# A nanobody against SsrA-binding protein

The target is the SsrA-binding protein of Clostridium novyi, which works with tmRNA to rescue stalled ribosomes.

Target sequence: MGKKDKKNNTLAQNRKAYHDYFIEETFEAGIALVGTEVKSIRGGKANLKDSYASIRNGEVFVCNMHVSPYEQGNIFNRDPLRERKLLLHKSQINTLLGYTAQQGYTLIPLSLYLKNGRVKVALGVAKGKKNYDKRDAIAAKAAKRDIDRQMKERMRY

Starting nanobody: QVQLQESGGGLVQPGGSLRLSCAASGFAVFNSAMSWVRQAPGEGREWVSGILPADGGADYADSVKGRFTIARDNVKNTLYLLMDSLKSDDTAVYYCAKGVYSLGDDEEFYVTSWGQGTQVTVSS

Computed backbone of the complex, before any changes:
């Protein structure tokens, strides 16, 4: 269990996406939010199921991410399913464009988390398991899912 | 294009230590699932350790747990394997590997790119 780094301050996870896809790369992105959305997301009111990202005019947007209205937000609440811009370096966007030009790759928000007080998105470059050609790779055992540890129990180091 | 270049292998006495490095280009190590895989003479390849992107965590084969540490340096775009308390059974060619992963019911990691390997020999 090397230094097991668990997700700190995770606000939402796309558990189905982690299960259904092979993940080629993961990019940390900022996300443009308004204050009521930040409050809802910090309260655990975001849902990433069936969300995806698309690239338009050199910008990346998360689509179909549901953020519940903030109860005390009233007139300041925004559409729960509005598209939201991801904040990425231009070189990262160019890399993502390269992937989307290849058949079988999809951009999927895998999780939301806090870093230095800001909401970040783990954006995955994903390929469906049915579309993955295993003949092009040598299988090796992945990192163990056994988190409970046996390892020890409980991890220390 | 993805390239992986290992270094840091060598001859060491039992109980000794080594640090392996894997300099990567064509992708960001921090963004990918990465592993160390070793192959002893006459044996198949054995997964040694892996690390998931960002803060996704690291894991180790039981045979090296507590003795080896996987790490990475985002600025140098380099993966490391810190090996302590080396034994003769650790003698192998060590490969840096980039792959794809899934966290479903099965632990799945498929190597898509290999380095050339670096020899580690543990003997008196």
């Amino acid at each position: 269990m090397g230094k097991k780094d668990k997700k700190n301050n995770t606000l939402a996870q796309n558990r189905k996406a982690y299960h259904d896809y092979f993940i080629e790369e993961t990019f940390e992105a900022g996300i443009a939010l308004v204050g009521t959305e930040v409050k809802s997301i910090r309260g655990g009111k975001a849902n990433l199921k069936d969300s995806y990202a698309s690239i338009r005019n050199g910008e990346v947007f998360v689509c179909n991410m549901h953020v519940s209205p903030y109860e005390q937000g009233n007139i300041f609440n925004r559409d729960p399913l509005r598209e939201r811009k991801l904040l990425l370096h231009k070189s990262q966007i160019n890399t993502l464009l390269g992937y989307t030009a290849q058949q079988g790759y999809t951009l999927i928000p895998l999780s939301l988390y806090l870093k230095n007080g800001r909401v970040k998105v783990a954006l995955g470059v994903a390929k469906g398991k049915k579309n993955y050609d295993k003949r092009d790779a040598i299988a090796a055992k992945a990192a163990k899912r056994d988190i409970d540890r046996q390892m020890k129990e409980r991890m220390r180091y | 294009q993805v390239q992986l270049q290992e270094s840091g292998g060598g001859l060491v006495q039992p109980g000794g230590s080594l640090r392996l490095s894997c300099a990567a280009s064509g992708f960001a190590v921090f963004n990918s699932a990465m592993s160390w895989v070793r192959q002893a003479p006459g044996e198949g390849r054995e997964w040694v350790s892996g690390i998931l992107p960002a803060d996704g965590g690291a894991d180790y084969a039981d045979s090296v747990k507590g003795r080896f540490t996987i790490a990475r340096d985002n600025v140098k775009n380099t993966l490391y394997l810190l090996m302590d308390s080396l034994k003769s059974d650790d003698t192998a060619v060590y490969y840096c590997a980039k792959g794809v992963y899934s966290l479903g019911d099965d632990e799945e990691f498929y190597v898509t790119s290999w380095g050339q390997g670096t020899q580690v020999t543990v003997s008196s």

The site centers on a target strand, Y21 to E28, flanked by helical residues Y18, H19, K129 and Y132. It offers backbone hydrogen bonds, aromatic rings and charges, which the starting nanobody engages mainly through CDR3. Numbering is sequential along each chain, and mutations are always in the binder. All structures and binding effects here are model predictions, which experiments might not bear out.

## 1. A58T/V100I

A58 in CDR2 has no lasting target contact, while V100 in CDR3 rests against target F22, I23, E24 and Y132. The predicted effect of A58T/V100I on binding is neutral. T58 stays free, and I100 keeps every partner except I23, suggesting that extra bulk adds little. The starting design remains the running best.

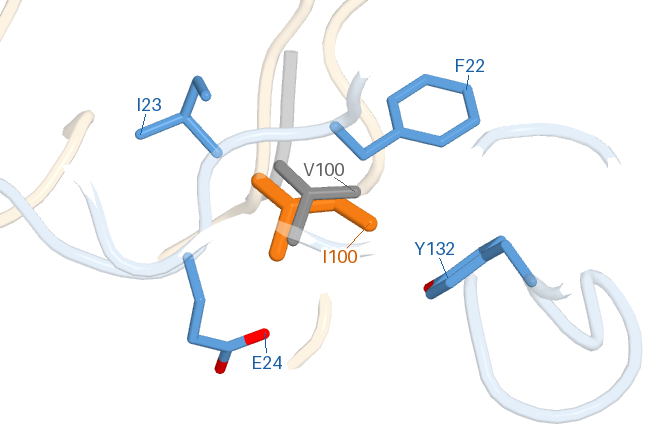
V100I beside target F22, I23, E24 and Y132, with the old side chain gray, the new one orange and target residues blue. Dashes in these pictures mark polar contacts in a single prediction; the text counts only contacts that most of the models share.

## 2. F30R/D106E/Y110K

F30 in CDR1 and D106 in CDR3 lack stable partners; Y110 in CDR3 touches target F22, Y132, K134 and A139. F30R/D106E/Y110K is predicted to be an improvement and becomes the running best. K110 retains F22 and Y132, E106 stays free, and R30 approaches the like charge of target K115. These contacts do not explain the gain.

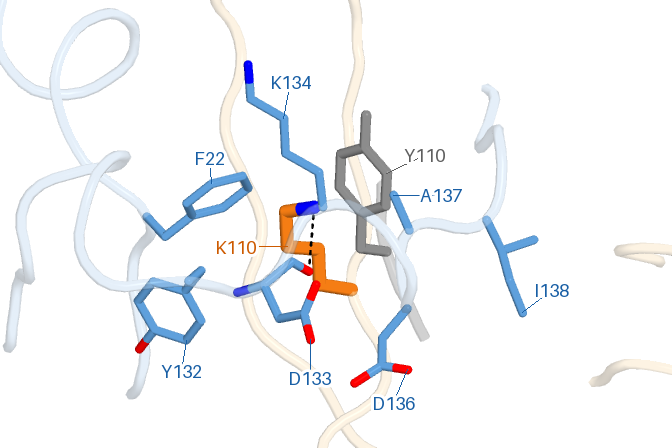
Y110K with target F22, Y132 and K134.

## 3. V100F/L103A/E107W

In CDR3, V100 sits against target F22 to E24 and Y132, L103 touches target Y18 and bonds to its backbone, and E107 grazes target K144. In simulations, this variant binds far less favorably than the running best. No reliable pose emerges, so crowding by the new rings and loss of leucine packing are only possible explanations.

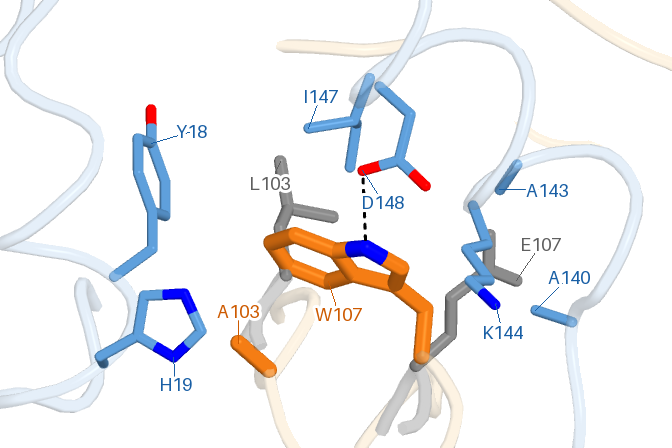
E107W and L103A with target Y18, H19, A143 and K144.

## 4. N31Q/K110Y

N31 in CDR1 touches target E25 and T26, pairing with the T26 backbone; K110 meets target F22 and Y132. N31Q/K110Y makes for a worse predicted binder. Q31 keeps the backbone pairing and hydrogen-bonds to E25, while Y110 exchanges Y132 for target K134 and A137. The pose shifts and binder K98 loses its salt bridge to target E24, but neither mutation can be blamed alone.

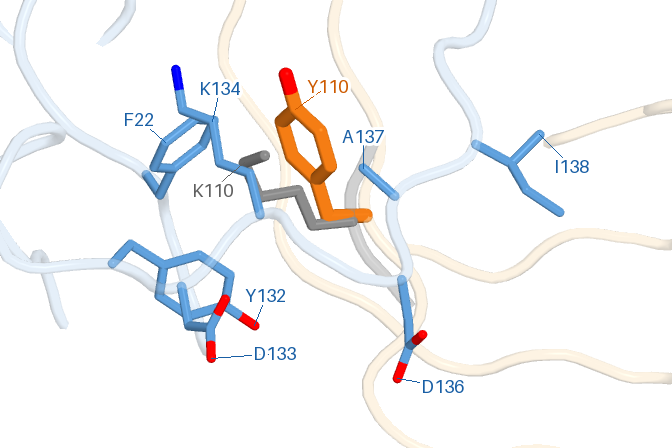
K110Y with target F22, Y132, K134 and A137.

## 5. A54L

A54 in CDR2 makes no persistent contact. The computed effect of A54L is favorable, and it is carried forward. L54 lies against target T26, E28 and A122, and binder R30 gains a salt bridge to E28. Leucine probably covers strand surface that alanine is too short to reach.

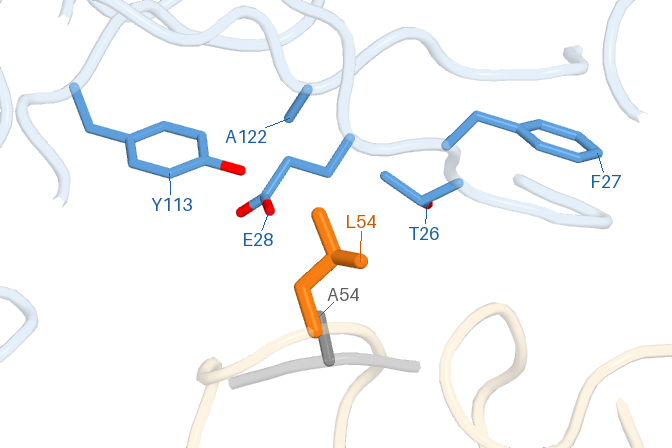
A54L with target T26, E28, Y113 and A122.

## 6. F27K/R30A/D105T

In CDR1, binder F27 grazes target E25, and R30 pairs with target E28 near K115. D105 in CDR3 brushes target H19. F27K/R30A/D105T is predicted to be a wash and is not kept. K27 forms a salt bridge with E25 and a hydrogen bond with target Y99, while A30 loses contact. One ion pair may simply replace another.

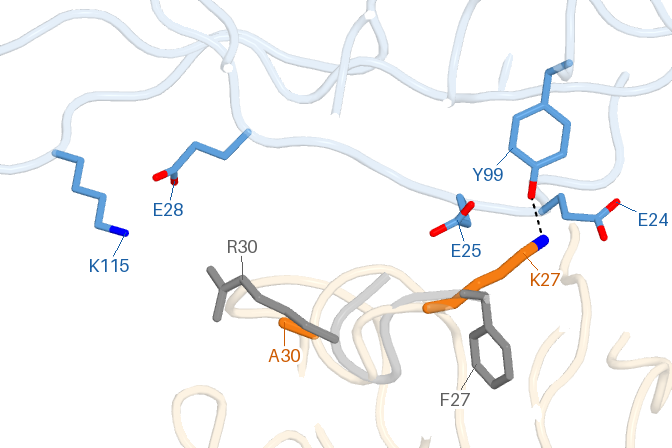
F27K and R30A with target E25, E28, Y99 and K115.

## 7. L52S/D59F/D105W

In CDR2, L52 has no regular partner and D59 skims target A142; D105 brushes target H19. In the simulated complex, this variant binds much less favorably than the running best. S52 grazes target M151, F59 meets target I147, Q150 and M151, and W105 covers target R15 and H19. However, binder Y101 loses its packing against target Y18 and I23, and binder L103 its backbone bond to Y18. The new contacts seem to come at the expense of the central ones.

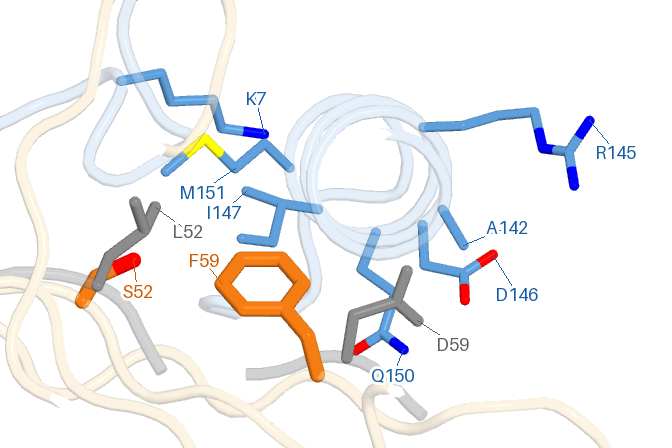
D59F and L52S with target A142, I147, Q150 and M151.

## 8. L52G

L52, without a lasting target contact, now changes alone. L52G makes for an essentially unchanged binder in the model and is set aside. G52 skims target M151 and M155, and binder P53 reaches target M155 and Y157, but binder R30 loses its bridge to target E28. The leucine appears dispensable.

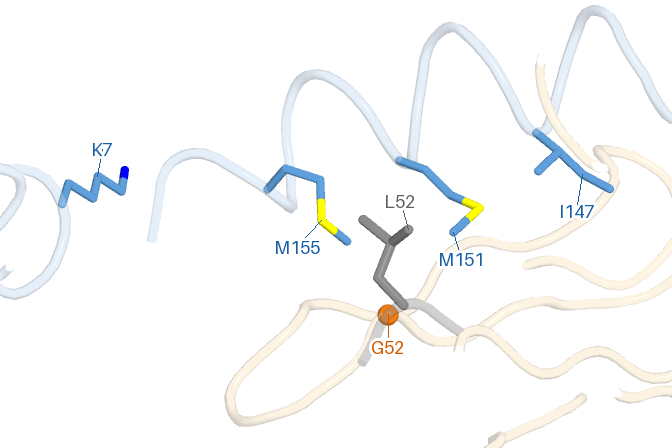
L52G with target K7, I147, M151 and M155.

## 9. D59K/V100M

D59 lightly touches target A142, and V100 contacts target F22 to E24 and Y132. The modelled effect of D59K/V100M is neutral, so the running best stands. K59 hydrogen-bonds to the backbone of target R154 and M155, while M100 gives up Y132. The target's tail may be too mobile to reward contact.

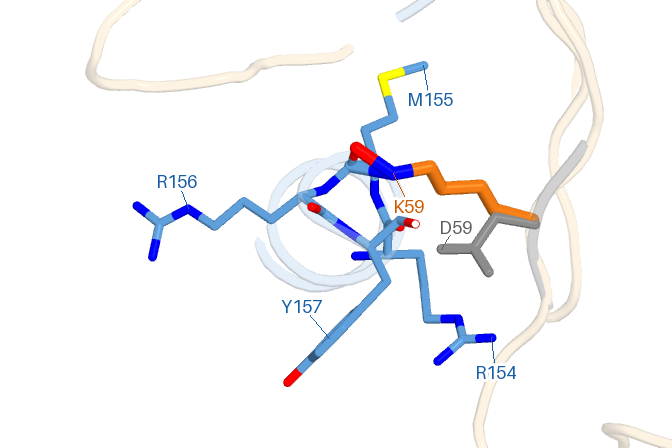
D59K with target R154 to Y157, the old binder overlaid on the new pose.

## 10. A58T/G99T

A58 has no stable partner, and G99 in CDR3 just reaches target I23 and E24. A58T/G99T is predicted to be a slight improvement, and both mutations are kept. The pose shifts, but neither threonine gains a partner, so the contacts leave this small benefit unexplained.

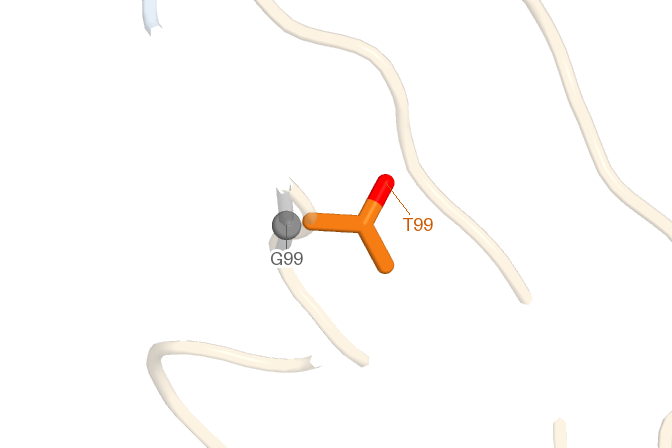
G99T, the old binder overlaid on the new pose, with no target residue near enough to draw.

## 11. P53L/S102Y

P53 in CDR2 rests on target T26. S102 in CDR3 touches target F22 and hydrogen-bonds to target K129 and the backbone of Y18, H19 and Y21. In simulations, P53L/S102Y binds far less favorably than the running best. Its placement is uncertain. Tyrosine probably cannot fit the polar niche that serine occupies, although P53L may contribute.

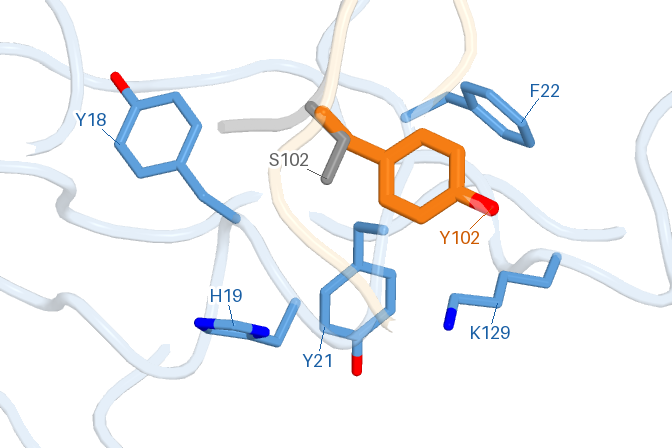
S102Y with target Y18, H19, Y21, F22 and K129, the old binder overlaid on the new pose.

## 12. D105T

D105 makes only glancing contact with target H19. D105T makes for an unchanged predicted binder and is not retained. T105 remains peripheral, grazing target H19 and R145. The bridge from binder K98 to target E24 disappears as contacts form elsewhere, suggesting that it is replaceable.

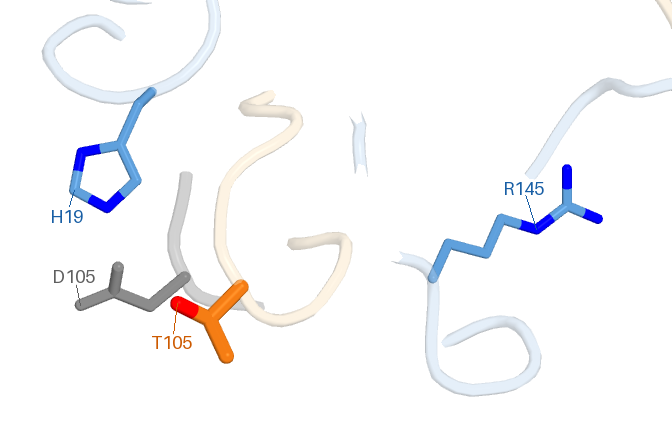
D105T with target H19 and R145, the old binder overlaid on the new pose.

## 13. N31T/T58S/D105T

N31 lies along target E25 and T26, T58 is free, and D105 brushes target H19. The computed effect of N31T/T58S/D105T is detrimental. T31 preserves the backbone pairing with T26, while S58 and T105 gain hydrogen bonds to target Q150 and K144, respectively. The cost may lie with binder E108, which loses both target F22 and its salt bridge to target K129.

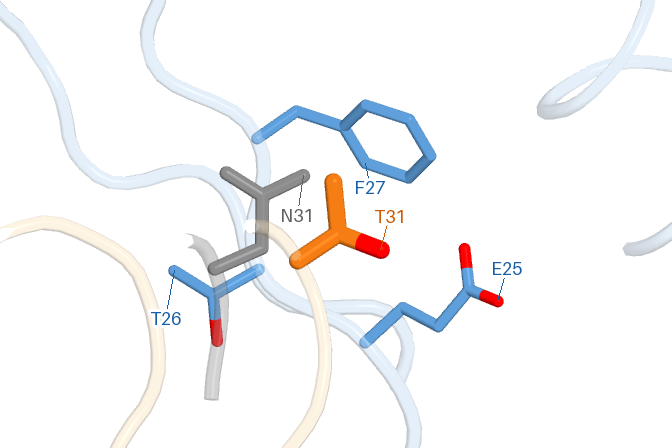
N31T with target E25, T26 and F27.

## 14. R30S/P53T/V100Y

R30 pairs with target E28, P53 touches target T26, and V100 meets target F22 to E24 and Y132. R30S/P53T/V100Y is expected to be a large setback. T53 keeps T26, but S30 disengages and Y100 loses I23. Binder S102 releases target H19, and binder E108 leaves target F22 and K129. A rigid ring at position 100 may displace CDR3, though its effect is not isolated.

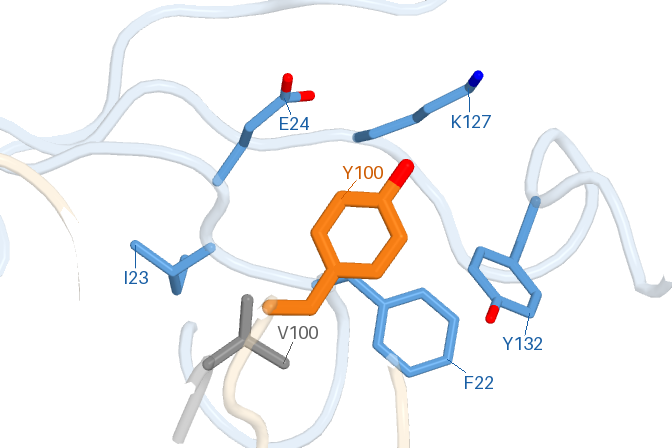
V100Y with target F22, I23, E24 and Y132.

## 15. Y101W/G104I

In CDR3, Y101 lies against target Y18 and I23 and pairs with the I23 backbone; G104 skims target Y18 and H19. The simulated variant binds much less favorably than the running best. W101 keeps the backbone pairing, and I104 contacts target H19 and K129. Binder S102, however, loses target H19 and F22, and binder V100 loses target Y132. The added bulk plausibly unseats the loop.

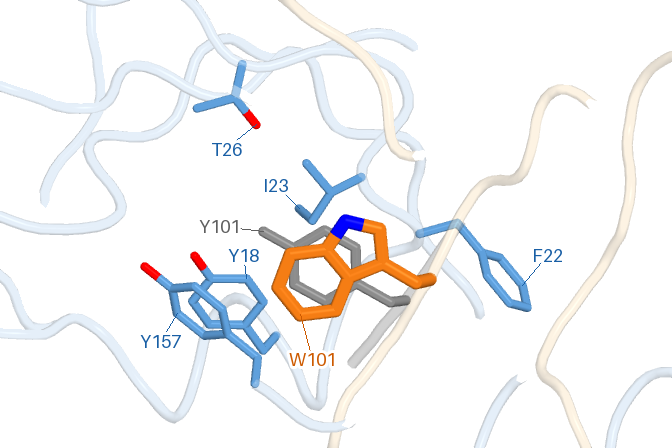
Y101W with target Y18, F22, I23 and Y157.

## 16. V100S

V100, lying against target F22, I23, E24 and Y132, now changes alone. V100S makes for a roughly unchanged binder in the model and is not adopted. S100 touches only E24, while binder D55 and D59 gain salt bridges to target K6 and K144. Either these compensate, or valine's packing contributes less than it appears to.

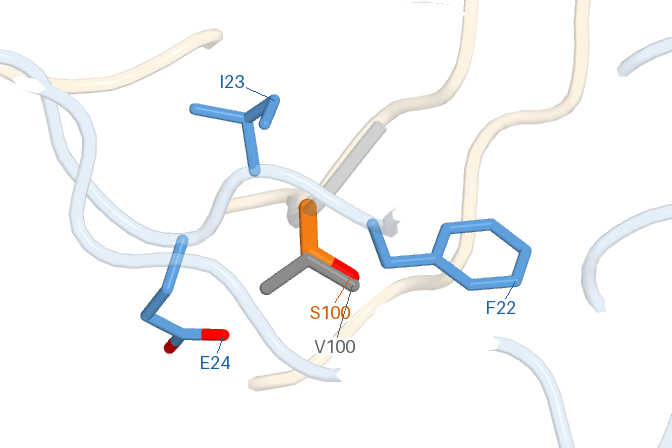
V100S with target F22, I23 and E24, the old binder overlaid on the new pose.

## 17. F27K/D105H/K110W

Binder F27 grazes target E25, D105 brushes target H19, and K110 rests on target F22. F27K/D105H/K110W is predicted to be a setback. K27 touches E25 without a salt bridge, H105 stays peripheral, and W110 extends to target K134, A139 and K141. Binder N31, V100 and Y101 lose packing against target T26, I23 and Y18, respectively, which may outweigh those additions.

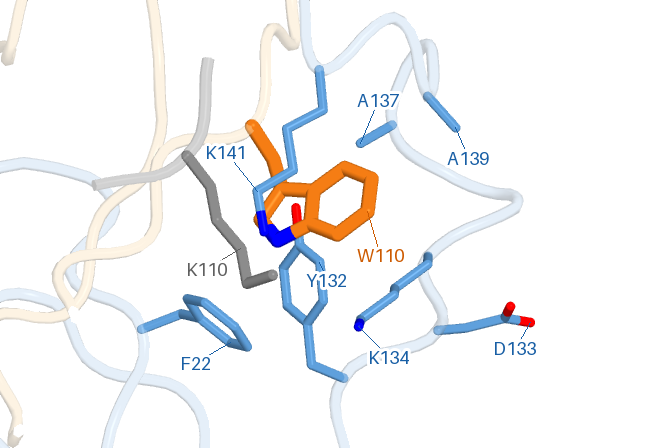
K110W with target F22, K134, A139 and K141.

## What the target wants

The best overall is design 10, which carries F30R/A54L/A58T/G99T/D106E/Y110K. It is predicted to bind far better than the start, with a confidently modelled interface.

Final nanobody: QVQLQESGGGLVQPGGSLRLSCAASGFAVRNSAMSWVRQAPGEGREWVSGILPLDGGTDYADSVKGRFTIARDNVKNTLYLLMDSLKSDDTAVYYCAKTVYSLGDEEEFKVTSWGQGTQVTVSS

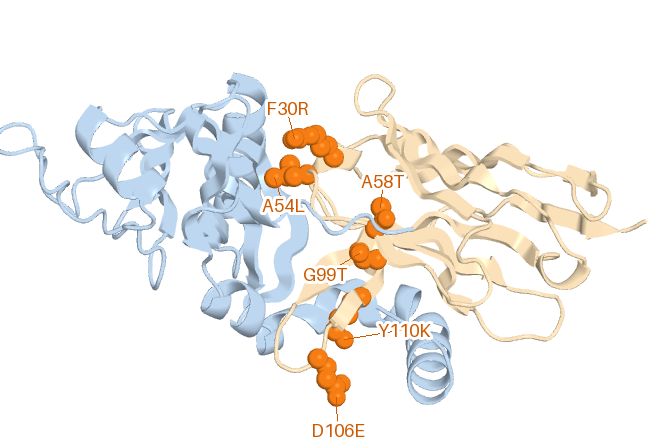
The final complex, with the target pale blue, the binder pale orange and side chains that differ from the start as orange spheres.

The predictions favor a CDR3 seated against target Y18 to E24. Binder Y101 and L103 supply backbone pairing and packing, the small hydroxyl-bearing S102 fills a polar niche, and acidic E108 pairs with target K129. Further along the strand, binder N31 and P53 hold target T26. An aliphatic side chain at binder position 54 extends this patch, and leucine there is the only gain traced to a single mutation. Basic residues at binder positions 30 and 110 accompany a gain, but their separate roles are unresolved.

Binder position 100 accepts valine, isoleucine, methionine or serine, whereas both designs with an aromatic ring there fare far worse, albeit with other mutations present. The predictions likewise favor avoiding added bulk at binder positions 101, 102 and 104, and avoiding peripheral contacts that come at the cost of the hold on target Y18, F22 and K129.